Interviewer: An arginine sits on a strand of our target, a DUF2750 domain-containing protein, in a site that also takes in a polar loop and a highly charged helical stretch. The binder is a nanobody.

The target sequence is: MSQSGSQAAAFFRDVRQGSVVWLVRDDNGSPTHLSADGTRSLPFWSTSPRAQRAAKIWGDGLRVESMPLDTWLDRVLPDAARDGLMIGINWSGARLVGWSFTPNEVLNRLSAAHTMP

The starting nanobody is: EVQLVESGGGLVQPGGSLRLSCAASGFYFDLQWMSWVRQAPGKGLEWVATISDTGKNKYYVDSVKGRFTISRDNAKKSLYLQMNSLRAEDTAVYYCARHPMGSVDYSDVDSFSHRGQGTLVTVSS

Here is the predicted structure of the unmutated complex.
């Protein structure tokens, strides 16, 4: 089992408990990763310490910010879907790599924990 | 649905000033770079100014540097353009434009995802 997979699983548990999503930004906004197939991922973290570690690894004046989970779900994920952007979750390690999901996949995974009667 | 509504255009004499506003809705304004673009009569779109999502970085086409100031108010979801020392060549329809999330290609008018209906600025004696 990869460390990236464990960090992604922790994301979904942590954001439900904390009701907050974390990101890193500088004056130009959030760093992204452009994959070889041309898709771009915007990363988020489930806890402040995870975001702080990522900001330290990337360096260069990045600061940690947060938003309510409801705002992220209702506004940011739909915007990302509209713009063809993937969602990176809990990226970690010296190269800051990890899983990326479509915004709809993220929504589905968060909705699945609401066990539908 | 993304909506961008420009206002504040009008007729002004050379050397005058105008302040344009853009009210944004239907997207998370605070994470998105915003631009002003303009279209003079019979011409294509010209990039005018861009502001980063935080409001801290601002970029201008050379012809307006020192005369125009872009700004934003993230709490009000609004974008502004203060235009001073207006010249006849500033006559155009001005559009508020939204960049796709994660984009930093600020001066490419073909890269914007949305723009409004525009507000007409006429600089004439």
């Amino acid at each position: 089992m990869s460390q990236s997979g464990s960090q992604a699983a922790a994301f979904f548990r942590d954001v439900r408990q904390g009701s907050v999503v974390w990101l890193v930004r500088d004056d130009n906004g959030s760093p992204t990763h452009l994959s070889a197939d041309g898709t771009r991922s915007l990363p988020f973290w489930s806890t402040s310490p995870r975001a702080q570690r990522a900001a330290k690894i990337w360096g260069d004046g990045l600061r940690v910010e947060s938003m309510p989970l409801d705002t992220w779900l209702d506004r940011v994920l739909p915007d990302a879907a509209r713009d063809g952007l993937m969602i990176g979750i809990n990226w970690s390690g010296a190269r800051l790599v990890g899983w990326s999901f479509t915004p709809n996949e993220v929504l589905n995974r968060l909705s699945a924990a609401h066990t539908m009667p | 649905e993304v909506q961008l509504v420009e206002s504040g255009g009008g007729l002004v004499q050379p050397g005058g000033s105008l302040r344009l506003s853009c009210a944004a809705s239907g997207f998370y304004f605070d994470l998105q770079w915003m631009s002003w673009v303009r279209q003079a009569p019979g011409k294509g779109l010209e990039w005018v100014a861009t502001i980063s999502d935080t409001g801290k970085n601002k970029y201008y086409v050379d012809s307006v540097k020192g005369r125009f100031t872009i700004s934003r108010d993230n709490a009000k979801k609004s974008l502004y353009l203060q235009m001073n020392s207006l010249r006849a060549e500033d006559t155009a329809v001005y559009y508020c434009a939204r960049h796709p999330m994660g984009s930093v290609d600020y001066s490419d008018v073909d890269s914007f995802s949305h723009r409004g209906q525009g507000t007409l600025v006429t600089v004439s004696s």

How do they meet?

Designer: That arginine, target Arg25, forms a salt bridge with binder Asp53, counting sequentially along each chain rather than by an antibody scheme. Of the nanobody's binding loops, CDR1 spans the site, CDR2 meets the loop at target Asp27 and Asn28, and CDR3 lies against the helix around target Asp83. All the binding effects we discuss, like the structures, come from computed predictions rather than experiments.

Interviewer: What happens with Tyr28→Asp in CDR1 and Met101→Leu in CDR3?

Designer: This candidate is predicted to bind much more weakly, so the start remains the incumbent, our best design so far. No reliable pose emerges. Binder Tyr28 normally rests on target Thr71, Arg75 and Val76, and Met101 on target Asp79, Ala80 and Asp83. Trading a ring for a negative charge near Asp79 plausibly hurts, but neither mutation is isolated.

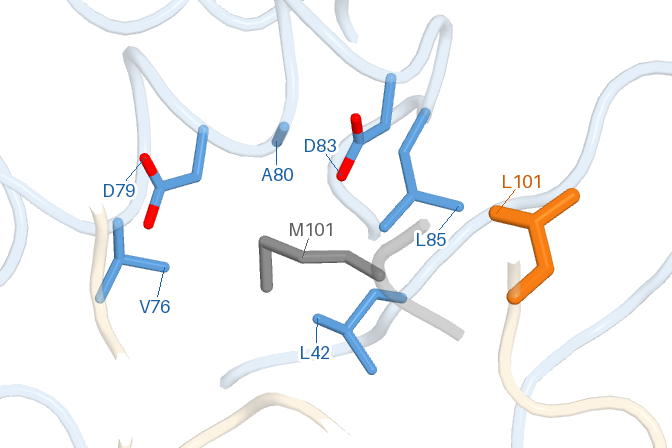
Met101→Leu, laid onto the earlier pose near target Asp79, Ala80 and Asp83, with the old side chain gray, the new one orange and target residues blue. Each close-up shows one of several predicted models, with close polar atoms joined by dashes; the text follows the consensus of the predictions, so the two can differ.

Interviewer: And Leu31→Phe in CDR1 with Asn57→Ser in CDR2?

Designer: Predicted binding is tighter, making this the incumbent. Leucine touches target Arg25 and Val76, while phenylalanine also reaches Leu23, Leu42 and Met67, probably filling that hydrophobic patch better. Serine keeps asparagine's hydrogen bond to target Asn28 and bonds to the Asp27 backbone too. Either mutation could supply the gain.

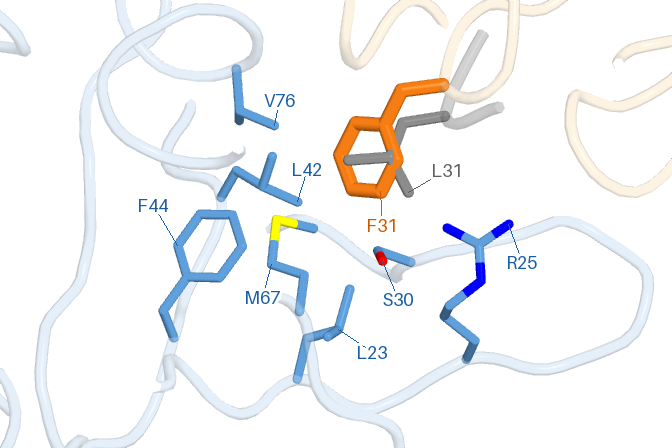
Leu31→Phe among target Leu23, Arg25, Leu42, Met67 and Val76.

Interviewer: What about Lys56→Ser in CDR2 with Met101→Leu?

Designer: The pair is predicted to bind more weakly and is dropped. Serine gives up lysine's contact with target Asp27, and leucine loses methionine's packing against target Asp83. Hydrogen bonds from binder Ser52, Thr54 and Ser57 to the target loop also disappear, suggesting a looser CDR2.

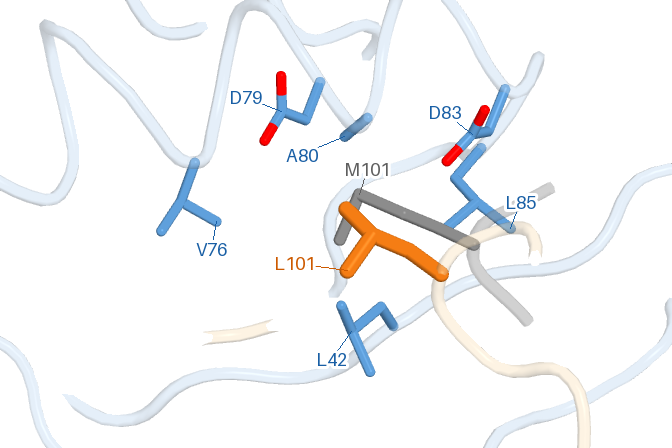
Met101→Leu beside target Asp79, Ala80, Asp83 and Leu85.

Interviewer: How does Ser57→Arg fare with Val104→Ile in CDR3?

Designer: Weaker binding is predicted. Arginine gains a salt bridge with target Asp27 but loses serine's hydrogen bonds to the loop, so close fit may matter more than charge. Binder Val104 only grazes target Arg40, and isoleucine finds no lasting partner.

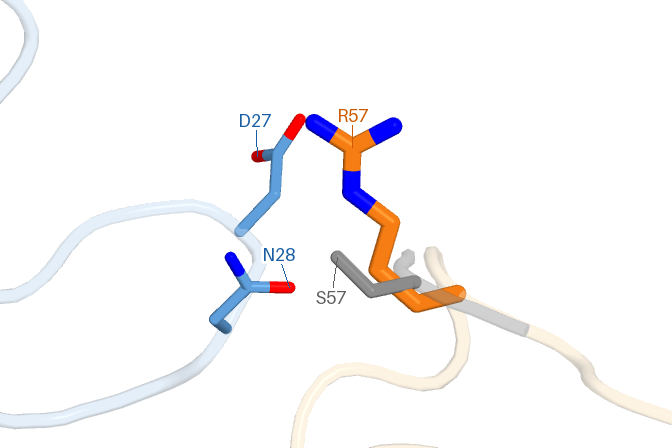
Ser57→Arg beside target Asp27 and Asn28.

Interviewer: What of Trp33→Ile in CDR1 with Met101→Leu?

Designer: This candidate is predicted to bind more tightly, and both mutations carry forward. Isoleucine still lies against target Asn28, without tryptophan's hydrogen bond. Leucine keeps target Asp79 and Ala80 and the backbone bond to Asp83. CDR2 rearranges its contacts around target Asp27, and the backbone of binder Phe27 bonds to target Arg75. Since Met101→Leu also appears in losing candidates, its partner mutation seems to matter.

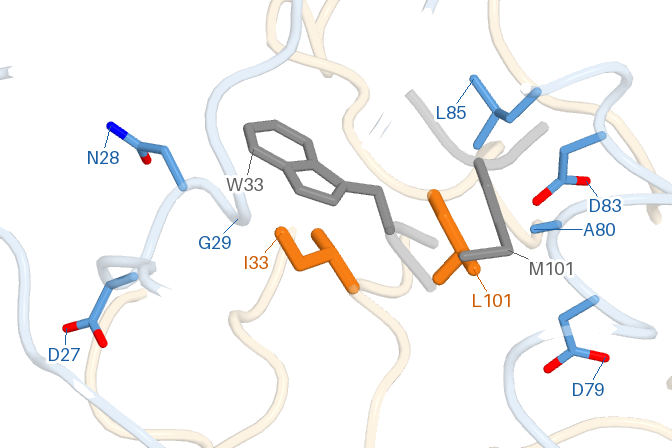
Met101→Leu and Trp33→Ile with target Asn28, Asp79, Ala80 and Asp83.

Interviewer: And Thr54→Asn in CDR2 with Leu101→Arg?

Designer: Binding is expected to be far weaker. Position 54 stays marginal with either residue. Arginine touches target Leu42 but abandons leucine's helix contacts, while binder Phe31 loses target Leu23 and Arg25. A long, charged side chain apparently fits poorly here, despite the nearby aspartates.

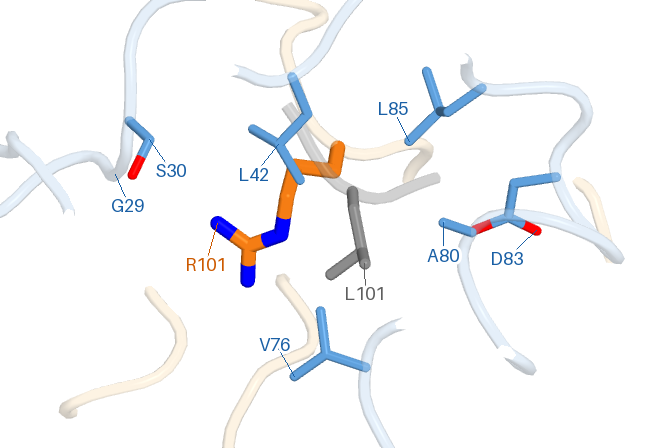
Leu101→Arg among target Leu42, Ala80, Asp83 and Leu85.

Interviewer: What comes of Asp30→Glu and Gln32→Ser in CDR1, plus Lys56→Ser?

Designer: They are predicted to bind more tightly together, giving a new incumbent. Aspartate has no stable partner, whereas the longer glutamate reaches target Arg75 for a salt bridge. Binder Ser56 hydrogen-bonds to target Asp27, which lysine only brushes in this background. Position 32 makes no lasting contact before or after. The new polar links plausibly help, though their shares are unknown.

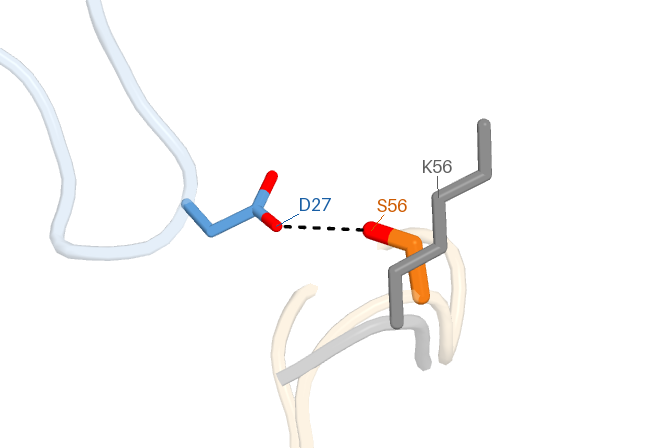
Lys56→Ser beside target Asp27.

Interviewer: How about Arg98→Tyr and Gly102→His, both in CDR3?

Designer: The prediction is much weaker binding. Tyrosine cannot replace arginine's salt bridge with target Asp83. Histidine settles against target Thr32, Arg40 and Leu85, where glycine only skims the surface. The lost charge pair, the added bulk or both may be responsible.

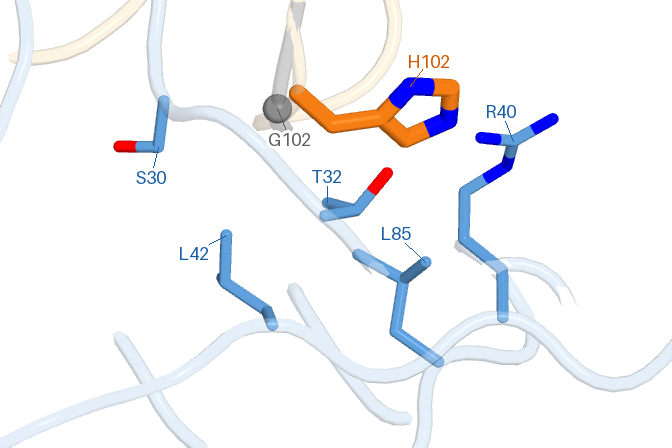
Gly102→His near target Thr32, Arg40 and Leu85.

Interviewer: And Asp53→Leu, Ser57→Arg and Arg98→Gly?

Designer: That combination is predicted to bind far more weakly. Leucine lies against target Arg25 without aspartate's salt bridge, arginine loses serine's hydrogen bond to target Asp27, and glycine removes the bridge to target Asp83. New bonds to Asp27 from binder Thr54 and the Leu53 backbone apparently cannot compensate.

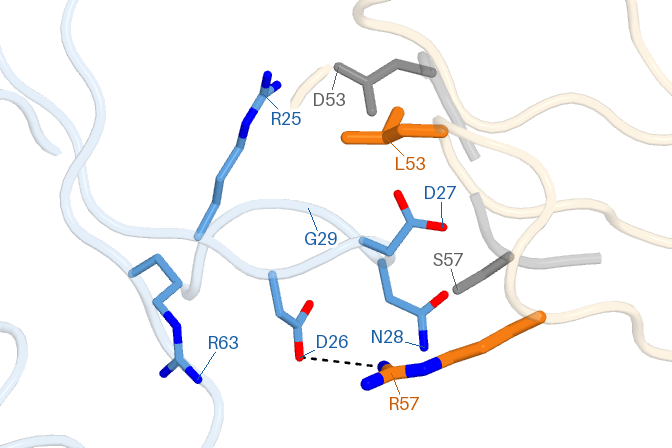
Asp53→Leu and Ser57→Arg near target Arg25, Asp27 and Asn28.

Interviewer: What does Phe31→Tyr do alongside Ser113→Arg in CDR3?

Designer: Predicted binding is about the same, so the incumbent stays. Tyrosine keeps target Met67 and Val76 but loses Leu23 and Arg25, while position 113 remains at the fringe near target Asp83. An aromatic ring on part of the patch may be enough.

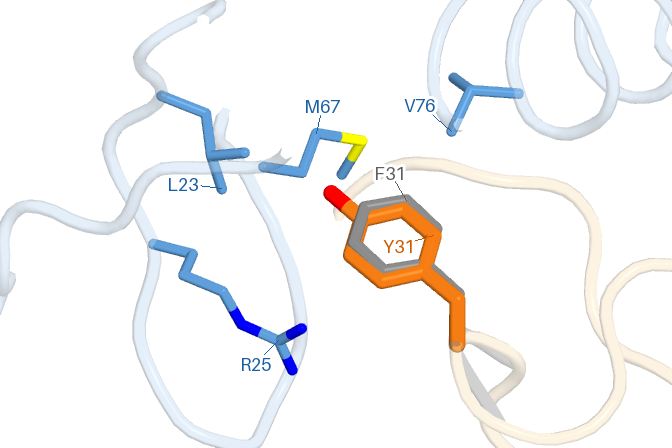
Phe31→Tyr among target Leu23, Arg25, Met67 and Val76.

Interviewer: What about Phe27→Gln in CDR1 and His114→Gln in CDR3?

Designer: This candidate is predicted to bind much more weakly, with no trustworthy placement on the target. In the incumbent, histidine leans on target Arg82, while phenylalanine only grazes the helix. These rings might support the nanobody's loop shapes, but the contacts cannot establish that.

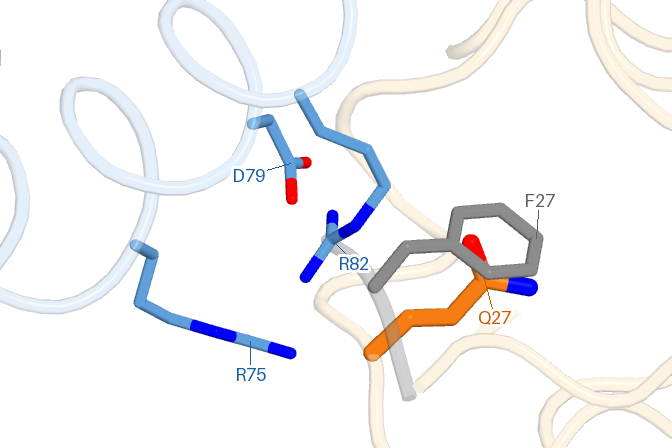
Phe27→Gln, laid onto the earlier pose near target Arg75, Asp79 and Arg82.

Interviewer: And Tyr28→Leu with Ser57→Thr?

Designer: Modelled binding weakens sharply. Leucine keeps target Arg75 and the backbone bond to Asp79 but loses Thr71 and Val76, and binder Glu30 loses its salt bridge. Threonine makes the same contacts as serine, so suspicion falls mainly on removing the broad tyrosine ring.

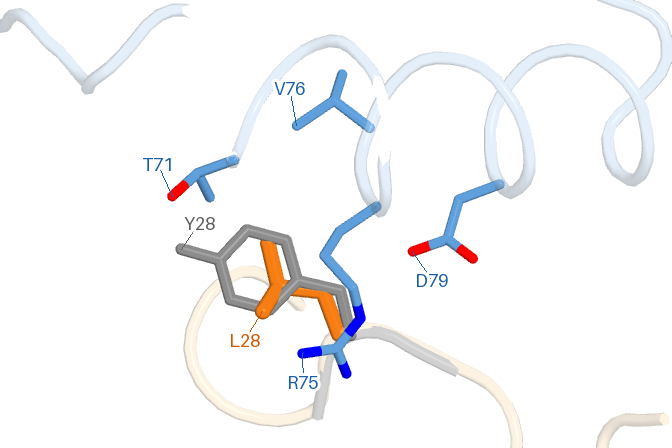
Tyr28→Leu beside target Thr71, Arg75, Val76 and Asp79.

Interviewer: How do Phe27→Ile and Ser57→Lys fare?

Designer: Far weaker binding is predicted. Isoleucine, like phenylalanine, hardly meets the helix. Lysine lies against target Asp27 without serine's hydrogen bond. That loss may contribute, although such modest contact changes do not fully explain the drop.

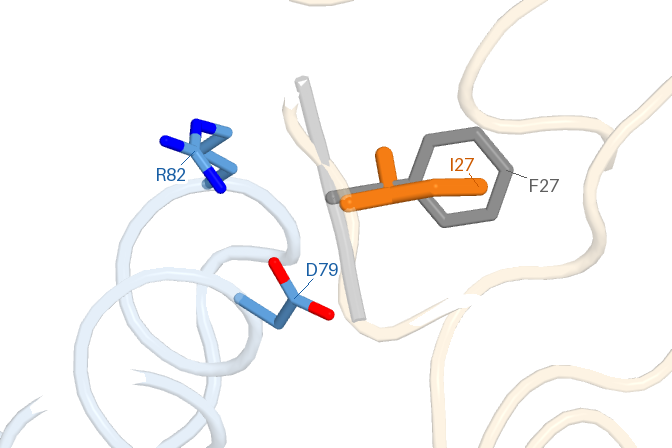
Phe27→Ile near target Asp79 and Arg82.

Interviewer: What of Asp53→Thr with Ser103→His and Tyr106→Ser in CDR3?

Designer: Expected binding is essentially unchanged, and the incumbent stands. Threonine gives up the salt bridge with target Arg25. Histidine loses serine's side-chain bonds to the backbone of target Gly29 and Ser30, but keeps the backbone-to-backbone bond and rests against Asn28. Position 106 loses only a glancing contact. The bridge is either dispensable or compensated here.

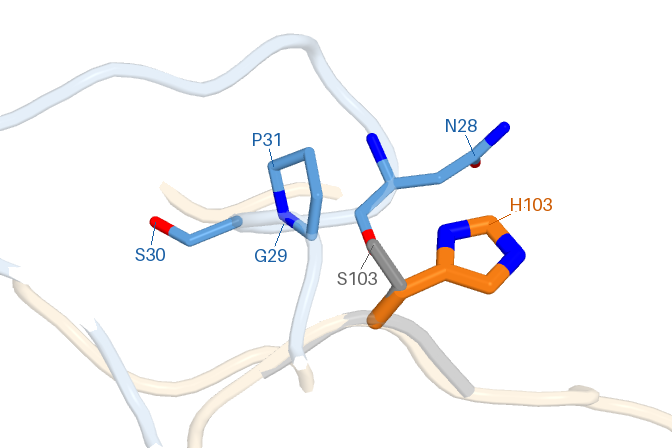
Ser103→His beside target Asn28, Gly29 and Ser30.

Interviewer: And Phe31→Leu with Ser57→Lys?

Designer: These are predicted to bind much more weakly. Leucine loses target Leu23 and only brushes Arg25, Met67 and Val76, while lysine again lacks the hydrogen bond to target Asp27. This fits a preference for a ring at binder position 31, though lysine could account for much of the loss.

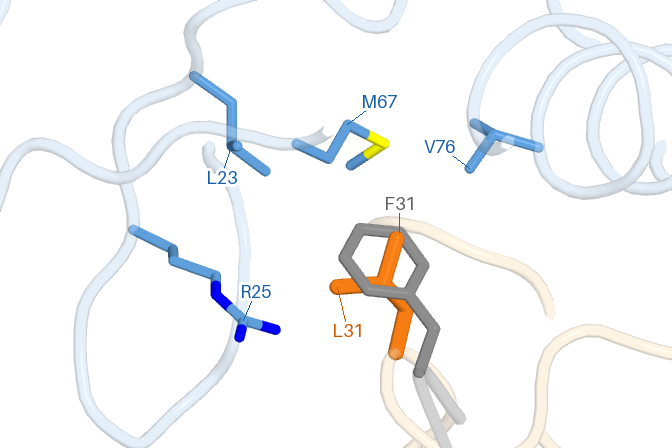
Phe31→Leu among target Leu23, Arg25, Met67 and Val76.

Interviewer: What happens with Ser57→Asn and Ser103→Ala?

Designer: Binding comes out far weaker in the prediction. Asparagine keeps serine's contacts with target Asp27, but binder Ser52 and Ser56 lose theirs, perhaps through crowding. Alanine loses the hydrogen bonds to target Gly29 and Ser30, so either mutation could contribute.

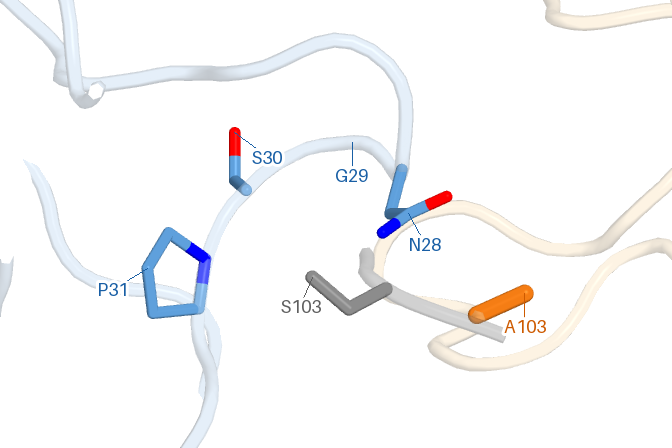
Ser103→Ala beside target Asn28, Gly29 and Ser30.

Interviewer: How about Ser52→Tyr in CDR2 with Gly102→Lys?

Designer: The candidate is predicted to bind more weakly. Tyrosine keeps serine's contact with target Asp27 and adds hydrogen bonds to Arg25, Arg63 and Glu65, but binder Ser56, Ser57 and Tyr59 lose or exchange loop contacts. Lysine puts a positive charge beside target Arg40. Crowding and repulsion may outweigh the new bonds.

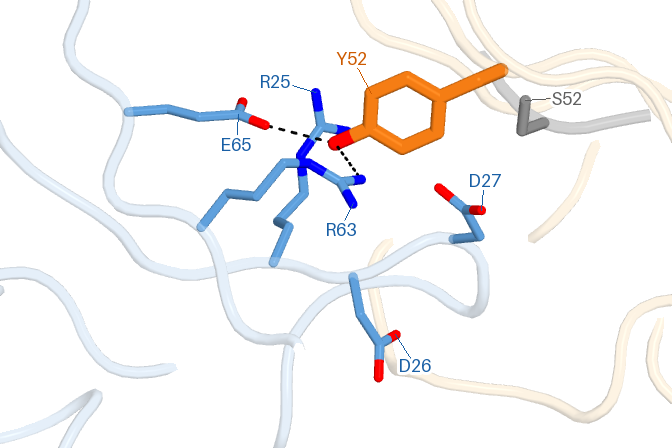
Ser52→Tyr near target Arg25, Asp27, Arg63 and Glu65.

Interviewer: And Asp53→Glu, Ser103→Thr and Ser113→Arg?

Designer: No real change in binding is predicted, so none is kept. Glutamate bridges to target Arg63 as well as Arg25, but approaches the like-charged Asp27 and Glu65. Position 113 stays peripheral. Threonine loses serine's bonds to target Gly29 and Ser30, which hints that the drop seen with Ser103→Ala owes more to its partner, Ser57→Asn.

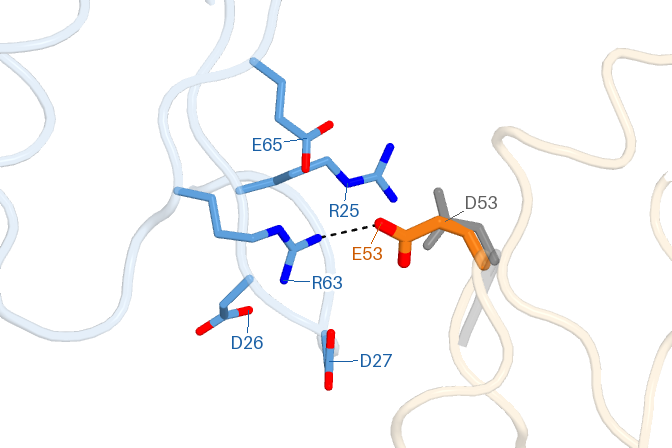
Asp53→Glu near target Arg25, Asp27, Arg63 and Glu65.

Interviewer: Which design is best overall?

Designer: The incumbent carrying Asp30→Glu, Leu31→Phe, Gln32→Ser, Trp33→Ile, Lys56→Ser, Asn57→Ser and Met101→Leu. It is predicted to bind far more tightly than the start, with a confidently modelled interface.

Its sequence is: EVQLVESGGGLVQPGGSLRLSCAASGFYFEFSIMSWVRQAPGKGLEWVATISDTGSSKYYVDSVKGRFTISRDNAKKSLYLQMNSLRAEDTAVYYCARHPLGSVDYSDVDSFSHRGQGTLVTVSS

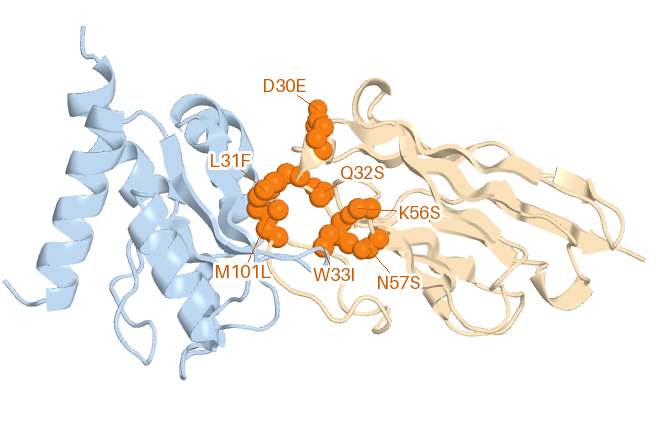
The whole final complex, with the target pale blue, the binder pale orange and side chains that differ from the start as orange spheres.

Interviewer: So what does this target want from a binder?

Designer: The mutations come in groups, so each preference is an inference. The predictions favor aromatic rings in CDR1: Tyr28 against target Thr71, Arg75 and Val76, and phenylalanine or tyrosine at 31 over target Met67 and Val76. Along the helix they favor binder Glu30 paired with target Arg75, binder Arg98 paired with target Asp83, and a nonpolar residue such as leucine at 101. Around target Asp27 they favor small polar side chains, with serines at binder positions 52, 56 and especially 57. Binder positions 53, 103 and 113 tolerate some variety.

The predictions argue against enlarging binder Ser52, Ser57 or Gly102, replacing Phe27, Tyr28 or Arg98, and putting arginine at 101. Above all, a nearby target aspartate is not reason enough to add a long positive side chain, because the existing close fit appears to be worth more.